Let's begin with a phenylalanine. It sits in a helix of our target, a ribonuclease, on a surface that mixes greasy and charged side chains, and both helices of a 72-residue minibinder reach toward it. Every structure and binding effect here is a computed prediction; nothing has been measured.

Here is the target: MAALDHLNALTDFDHTAFDPPHQVIGLDEVGRGPLAGPLVACCVQLPYPAAVELPFLRDSKKLQADEREFLVQRIEQCAVQIGYGVVEAHEFGKELNLHQLTFLAMQRAVEQVDVPVHRFGLLVDGKFPLPQWTGLQKAVVKGDDTSLSVAAASVLAKVYRDRRMKELHERYPMYDFARHVGYGTDLHRQAILEHGPCPEHRSNFLVKILTGSQ

And here is the starting binder: MAYTPSQKRFLRRRLRRFRREKAASVRLLARISDPDDPVYRRLARNLRLSRLILRRLRRDVRIGDGDALDDD

The predicted pose of the binder on its target:
């Protein structure tokens, strides 16, 4: 009962998000905080109703890797449109701050999909709407727990970024990117001090680590 | 075959979970005689959703178990 009530609530949020009714695109990002690797945003348009195709979307964080891959395959099979926006590590530490880089990733994701602003409303995870979107939008705090399309975007962005970090682990195994996915754990910070940074480290995030240890 | 052993086990666990949710909805609906009761309406919606989900999951399990059918 609790699972079915929640699926209905997620579905109803998207369906009633805008008045007059608009088709909905859910948007989320992952990877603002890590010391290394890309910042990734994803947007997704789901069919209505989509809960039948995605009945286990909420539990995605507790899935095994191949189970999470199944969930991604199911989203890819049923989604109307999916867009990814990537900000690479070498784009950090230049003209844009972290907030602006997050919006850049989100804008790049939206640019991958066909979403005329008069027919689509944007549901953005977090506190702030996307500045470049001129149509209807809502910032949805804890959107991955509130909106079915934001929850789907969250899973897609996470798996995309985790795949990138697994590839980086194979190239730079000394940092153990497959385990911490670039976040600043004690072991990751120690590896940076021992081996120096690699090209996938975000140079502006390392200033205190490198100057404080000299 | 499209599914790994872990994915098949995951689908079977979810199948059992939604069978249990359906059964709970059926039992509770039997105790409410007024179809205009908001609780009745919520449970009836849940029962309909559970039936659709189970039909989809049963199809998924058949596809994952259908190596011989796909190979034939």
């Amino acid at each position: 009962m609790a699972a079915l009530d929640h699926l209905n609530a997620l579905t109803d949020f998207d369906h009633t998000a805008f008045d007059p009714p608009h088709q909905v695109i859910g948007l989320d990002e992952v990877g603002r905080g890590p010391l290394a690797g890309p910042l990734v945003a994803c947007c997704v348009q789901l069919p209505y109703p989509a809960a039948v195709e995605l009945p286990f979307l909420r539990d995605s964080k507790k899935l095994q890797a191949d189970e999470r891959e199944f969930l991604v395959q199911r989203i890819e099979q049923c989604a109307v449109q999916i867009g990814y926006g990537v900000v690479e590590a070498h784009e950090f530490g230049k003209e844009l701050n972290l907030h602006q880089l997050t919006f850049l990733a989100m804008q790049r994701a939206v640019e991958q999909v066909d979403v005329p602003v008069h027919r689509f409303g944007l549901l953005v995870d977090g506190k702030f709407p996307l500045p470049q979107w001129t149509g209807l939008q809502k910032a949805v705090v804890k959107g991955d727990d509130t909106s079915l399309s934001v929850a789907a975007a969250s899973v897609l962005a996470k798996v995309y970024r985790d795949r990138r970090m697994k590839e980086l682990h194979e190239r730079y195994p000394m940092y153990d990117f497959a385990r911490h996915v670039g976040y600043g754990t004690d072991l990751h910070r120690q590896a940076i001090l021992e081996h120096g940074p690699c090209p996938e480290h975000r140079s502006n995030f390392l200033v205190k680590i490198l100057t404080g240890s000299q | 075959m499209a599914y790994t052993p872990s994915q098949k086990r995951f689908l079977r666990r979810r199948l059992r979970r939604f069978r249990r949710e359906k059964a709970a909805s059926v039992r509770l609906l039997a105790r409410i005689s007024d179809p205009d009761d908001p609780v009745y309406r919520r449970l009836a919606r849940n029962l309909r959703l559970s039936r659709l989900i189970l039909r989809r999951l049963r199809r998924d399990v058949r596809i994952g178990d259908g190596d011989a059918l796909d190979d034939d």

That phenylalanine is the target's Phe56. The binder's first helix runs past it, from the target's Phe70 toward Met1, while the second lies against the target's Leu4, Asn8 and Val52. In each trial, a script mutates the best binder so far, which we'll call the incumbent.

The short version for R17T+R45Q: likely worse binding. In the first helix, Arg17 gives up a salt bridge to the target's Asp59. In the second, Arg45 gives up a hydrogen bond to the target's Asn8 and a salt bridge to Asp12. The neutral replacements hardly reach the target, and we can't divide the blame.

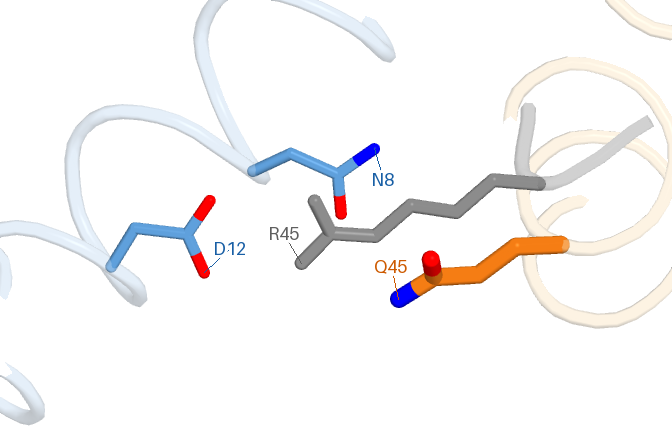
R45Q beside the target's Asn8 and Asp12, with the old side chain gray, the new one orange and target residues blue. Dashes in these pictures mark polar contacts in a single prediction; the description keeps to bonds found in a majority of the models.

R17F+R51E against the incumbent: predicted stronger, so both mutations carry forward. The Asp59 bridge goes again, but Phe17 now rests on the target's Ala3. Position 51 makes no lasting contact either way. New hydrophobic packing may explain the gain, though neither mutation is tested alone.

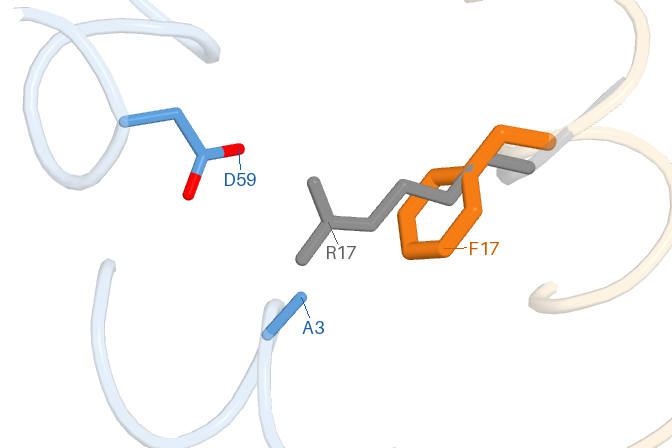
R17F with the target's Ala3 and Asp59.

Given F10W, the variant is expected to equal the incumbent, which stays. This first-helix phenylalanine lies against the target's Phe56, Leu63, Glu67 and Phe70. Tryptophan meets the same partners, so there seems to be room for a larger ring but no reward.

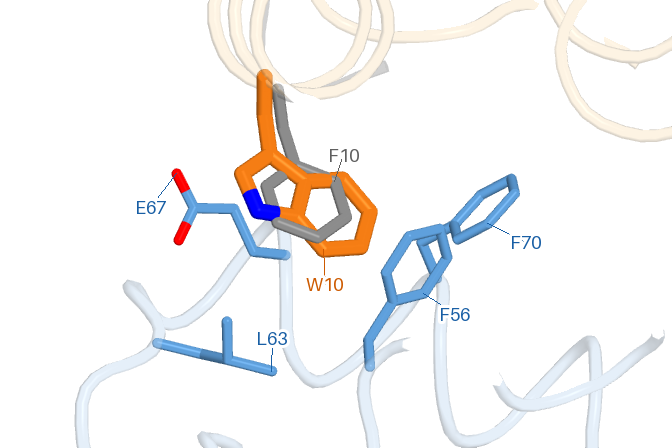
F10W among the target's Phe56, Leu63, Glu67 and Phe70.

With A24R, predicted affinity is preserved, and the incumbent stands. Alanine only grazes the target's Met1, and arginine finds no steady partner. The binder's Glu21 loses its hydrogen bond to Met1's backbone, apparently at little cost.

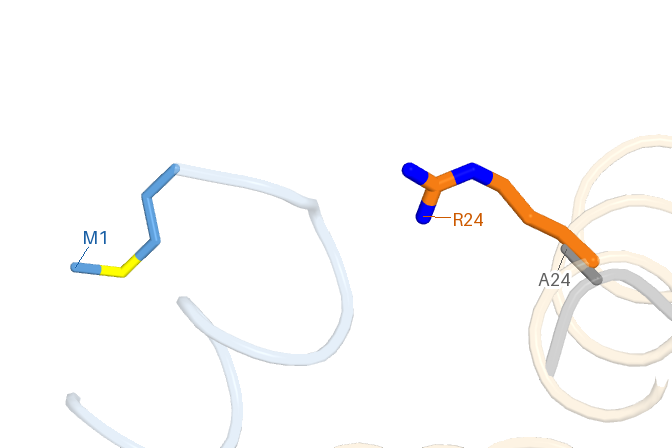
A24R near the target's Met1.

The short version for S6G+S50A+D71N: likely better binding, and we keep all three. Gly6 gives up serine's hydrogen bond to the target's Asp66, Ala50 sits against the target's Leu4 as serine did, and loop position 71 stays clear. Alanine suits a helix and a leucine neighbor, but the contacts don't explain the gain.

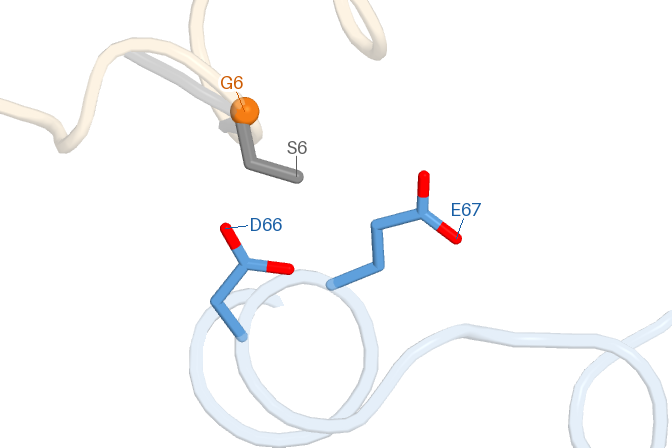
S6G beside the target's Asp66 and Glu67.

F10W against this new incumbent: predicted equivalent, so phenylalanine stays. Tryptophan reaches the target's Phe70, which Phe10 misses in this model, yet the extra contact brings no evident benefit.

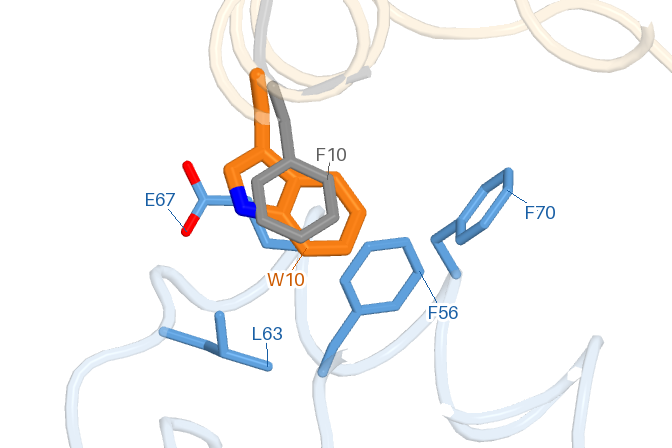
F10W with the target's Phe56, Leu63, Glu67 and Phe70.

Given Q7N, the variant is expected to fall far short of the incumbent. Gln7, in the first helix, hydrogen-bonds to the backbone of the target's Asp66 and leans on Asp66 and Phe70. Asparagine is one carbon shorter and may not reach, though the model gives no reliable placement to check.

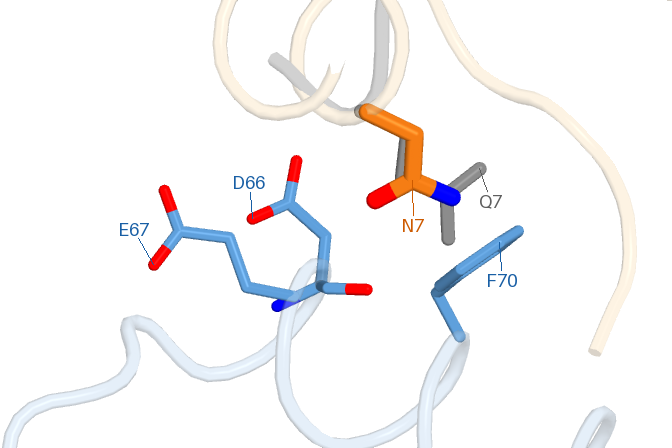
Q7N laid onto the earlier pose, with the target's Asp66, Glu67 and Phe70.

With F10V, predicted affinity drops steeply, and the binder cannot be placed with confidence. Valine is hydrophobic, but small and less comfortable in a helix. Presumably it cannot span the target's Phe56, Leu63 and Glu67 as the ring does.

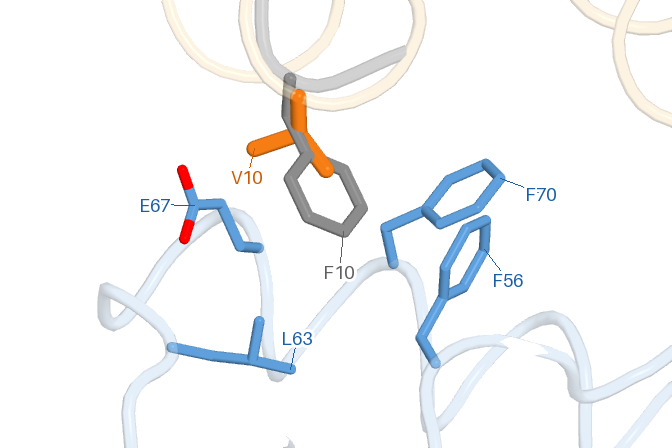
F10V laid onto the earlier pose, with the target's Phe56, Leu63, Glu67 and Phe70.

The short version for R45N: likely much worse binding. Now we see position 45 changed alone. Asparagine just brushes the target's Asn8, losing the hydrogen bond there and the salt bridge to Asp12. Arginine's length and charge both seem to matter.

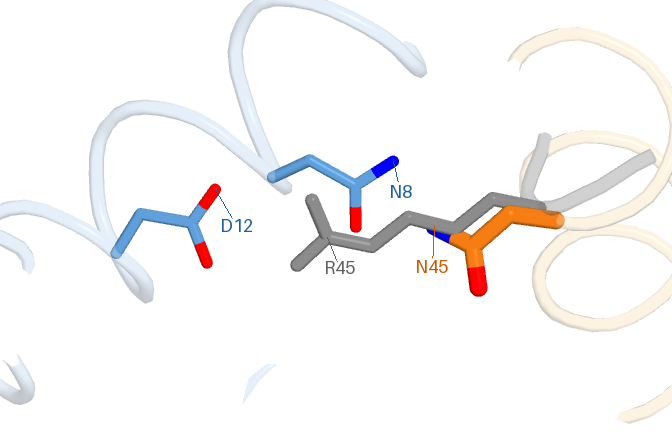
R45N facing the target's Asn8 and Asp12.

L49F against the incumbent: predicted far weaker. Leu49, in the second helix, nestles against the target's Leu4 and Leu7. A rigid ring may be too bulky there, but with no trustworthy structure for the variant, that remains an inference.

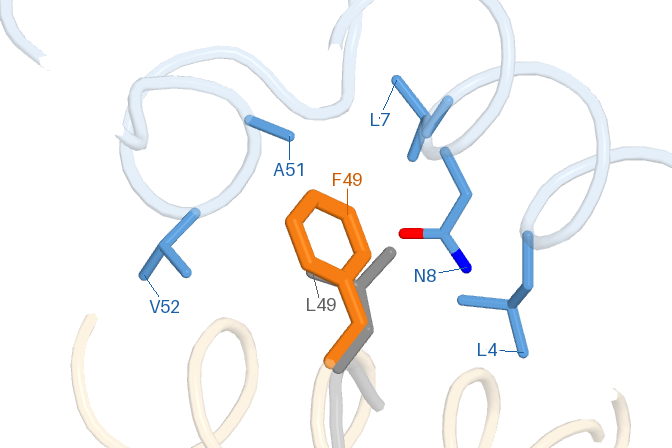
L49F laid onto the earlier pose, with the target's Leu4, Leu7, Asn8, Ala51 and Val52.

Given L28M+R42Y+L52E, the variant is expected to trail the incumbent badly. Met28 loosens leucine's contact with the target's Met1. Tyr42 trades a salt bridge to the target's Asp5 for a hydrogen bond and packing, while Glu52 puts a charge against the target's greasy Val52. The binder's Arg45 also loses its hydrogen bond to Asn8. Any of these could contribute.

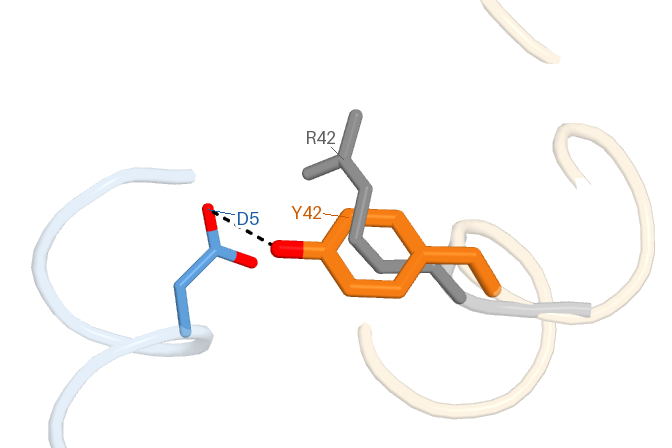
R42Y beside the target's Asp5.

With Y3F+A24K, predicted affinity holds level, and neither mutation is kept. The ring at loop position 3 still lies on the target's Phe70, so its hydroxyl looks dispensable. Lys24, like alanine, only skims the target's Met1.

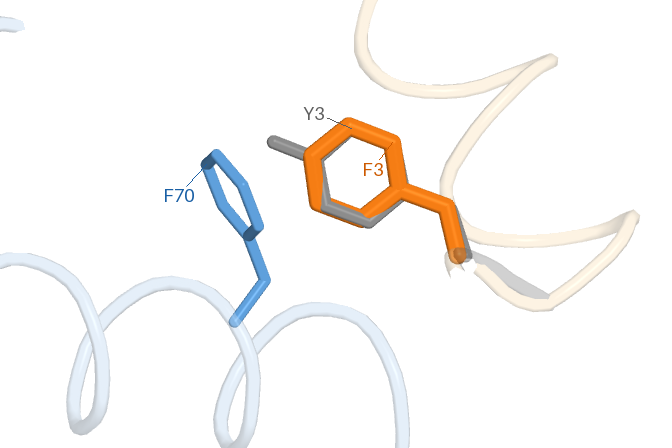
Y3F against the target's Phe70.

The short version for S25W+L43V+N46L: likely much worse binding. Trp25 scarcely meets the target despite its bulk, and Val43 loses leucine's contact with the target's Met1. Leu46 still touches the target's Leu4 but cannot make asparagine's hydrogen bonds to Asp5 and Asn8. The binder's Arg45 lets go of Asn8 too, so a disrupted polar network is one plausible cause.

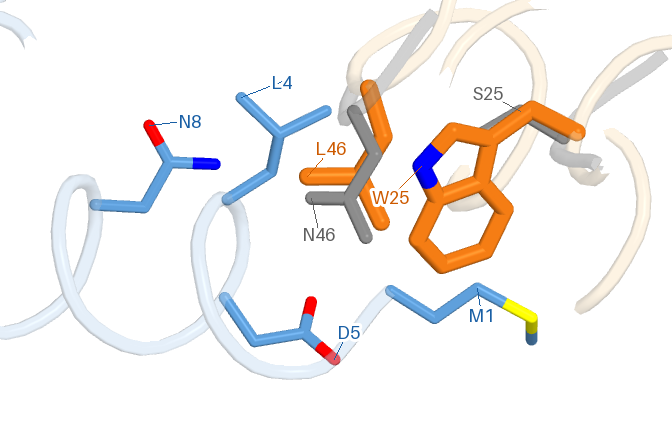
N46L and S25W with the target's Met1, Leu4, Asp5 and Asn8.

G6A+F10Y+E21K against the incumbent: predicted far weaker. Ala6 makes only glancing contact, and Tyr10 no longer packs against the target's Phe56. Lys21 reverses a charge, losing the hydrogen bond to the target's Met1 backbone and the packing on Leu4. We can't pin this on tyrosine alone.

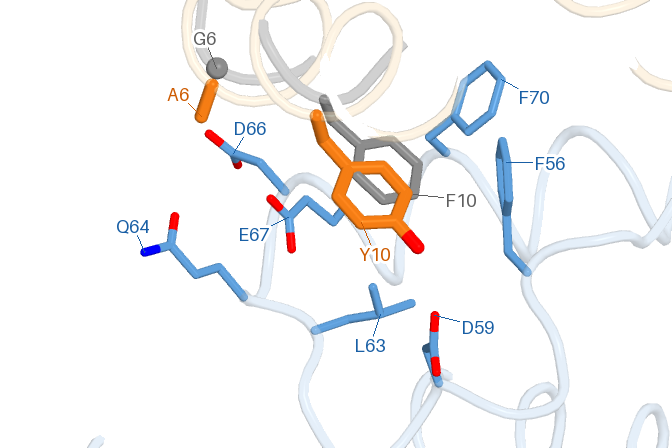
F10Y and G6A with the target's Phe56, Asp59, Leu63, Gln64, Asp66, Glu67 and Phe70.

Given R13E+R42K+R45A, the variant is expected to fall well below the incumbent. Lys42 keeps the salt bridge to the target's Asp5, but Glu13 loses the one to the target's Glu67, and Ala45 abandons Asn8 and Asp12. After R45N, position 45 is a natural suspect, though Glu13 may add to the cost.

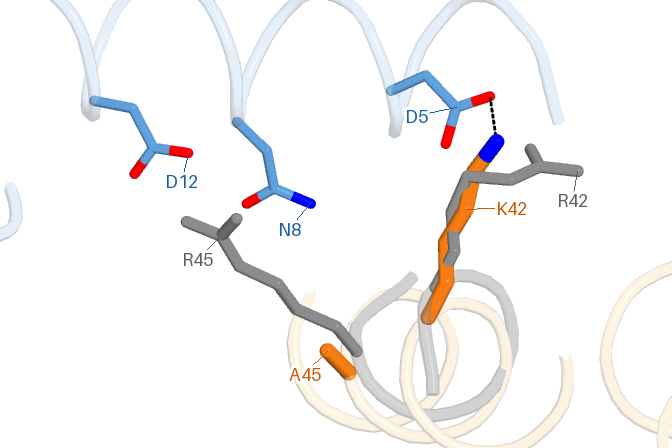
R45A and R42K with the target's Asp5, Asn8 and Asp12.

With R14E, predicted affinity climbs, giving us a new incumbent. This first-helix position still lies on the target's Phe56, but its salt bridge switches from Asp59 to Arg58. The binder's Phe17 and Phe18 now pack against that arginine too. Glutamate may hold it where the rings can reach it.

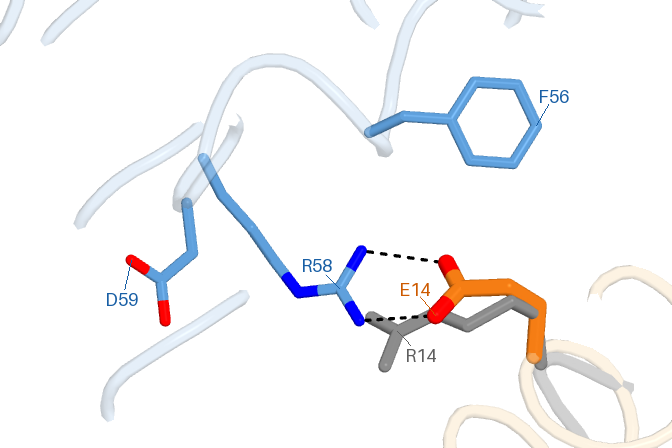
R14E with the target's Phe56, Arg58 and Asp59.

The short version for L49R+D60Q: likely much worse binding. Arg49 leaves the target's Leu4 and Leu7 for a hydrogen bond to Asn8 and contact with Ala51. Gln60 touches the target's Arg74 but forfeits aspartate's salt bridge. Both lost hydrophobic packing and lost charge pairing could be responsible.

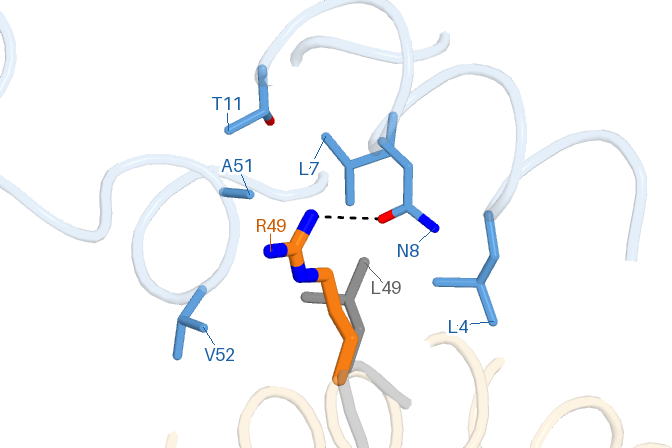
L49R among the target's Leu4, Leu7, Asn8, Thr11, Ala51 and Val52.

F10W+L52G+R56Q against the incumbent: predicted equivalent, so nothing is adopted. Trp10 keeps phenylalanine's partners, and Gly52 nearly leaves the target's Val52, which the binder's Leu49 and Ile53 now touch. Gln56 loses a salt bridge to the target's Glu53 but also removes a positive charge near Arg74. Gains and losses may cancel.

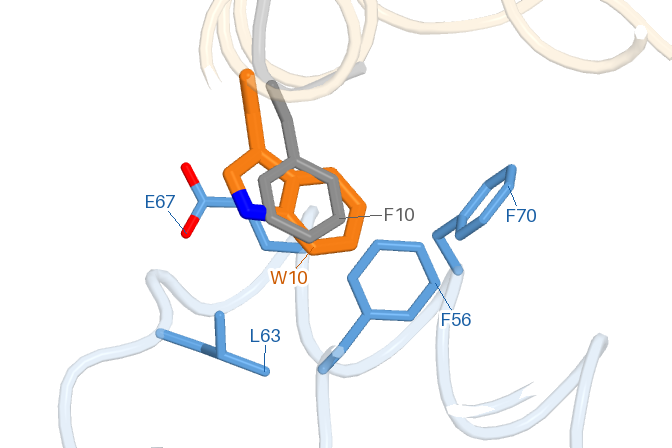
F10W surrounded by the target's Phe56, Leu63, Glu67 and Phe70.

Our best design therefore carries S6G+R14E+R17F+S50A+R51E+D71N. It is predicted to bind far better than the start, with a confidently modelled interface.

Here is its sequence: MAYTPGQKRFLRRELRFFRREKAASVRLLARISDPDDPVYRRLARNLRLAELILRRLRRDVRIGDGDALDND

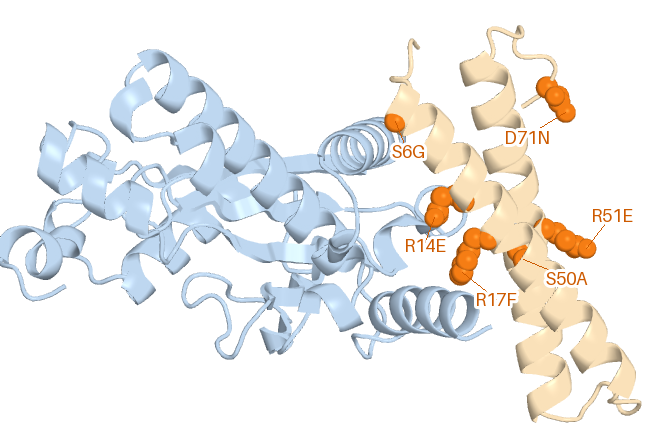
The final complex, target pale blue and binder pale orange, with side chains that differ from the start as orange spheres.

So what does this target want? On the binder's first helix, the predictions favor glutamine at 7 for the target's Asp66 backbone, and phenylalanine or tryptophan at 10 for the patch around Phe56. They favor glutamate at 14 for the target's Arg58, with phenylalanines at 17 and 18 alongside, though those rings are not tested in isolation.

On the second helix, they favor arginine at 45 for the target's Asn8 and Asp12, and leucine at 49 for Leu4 and Leu7. Less certainly, since the evidence comes from combined mutations, they favor a positive charge at 42 for the target's Asp5, asparagine at 46 for Asp5 and Asn8, and aspartate at 60 for Arg74.

Binder positions 3 and 24 look forgiving of the changes tried. What the predictions warn against is shortening the side chains at 7, 10 or 45, and putting a ring, or probably a charge, at 49.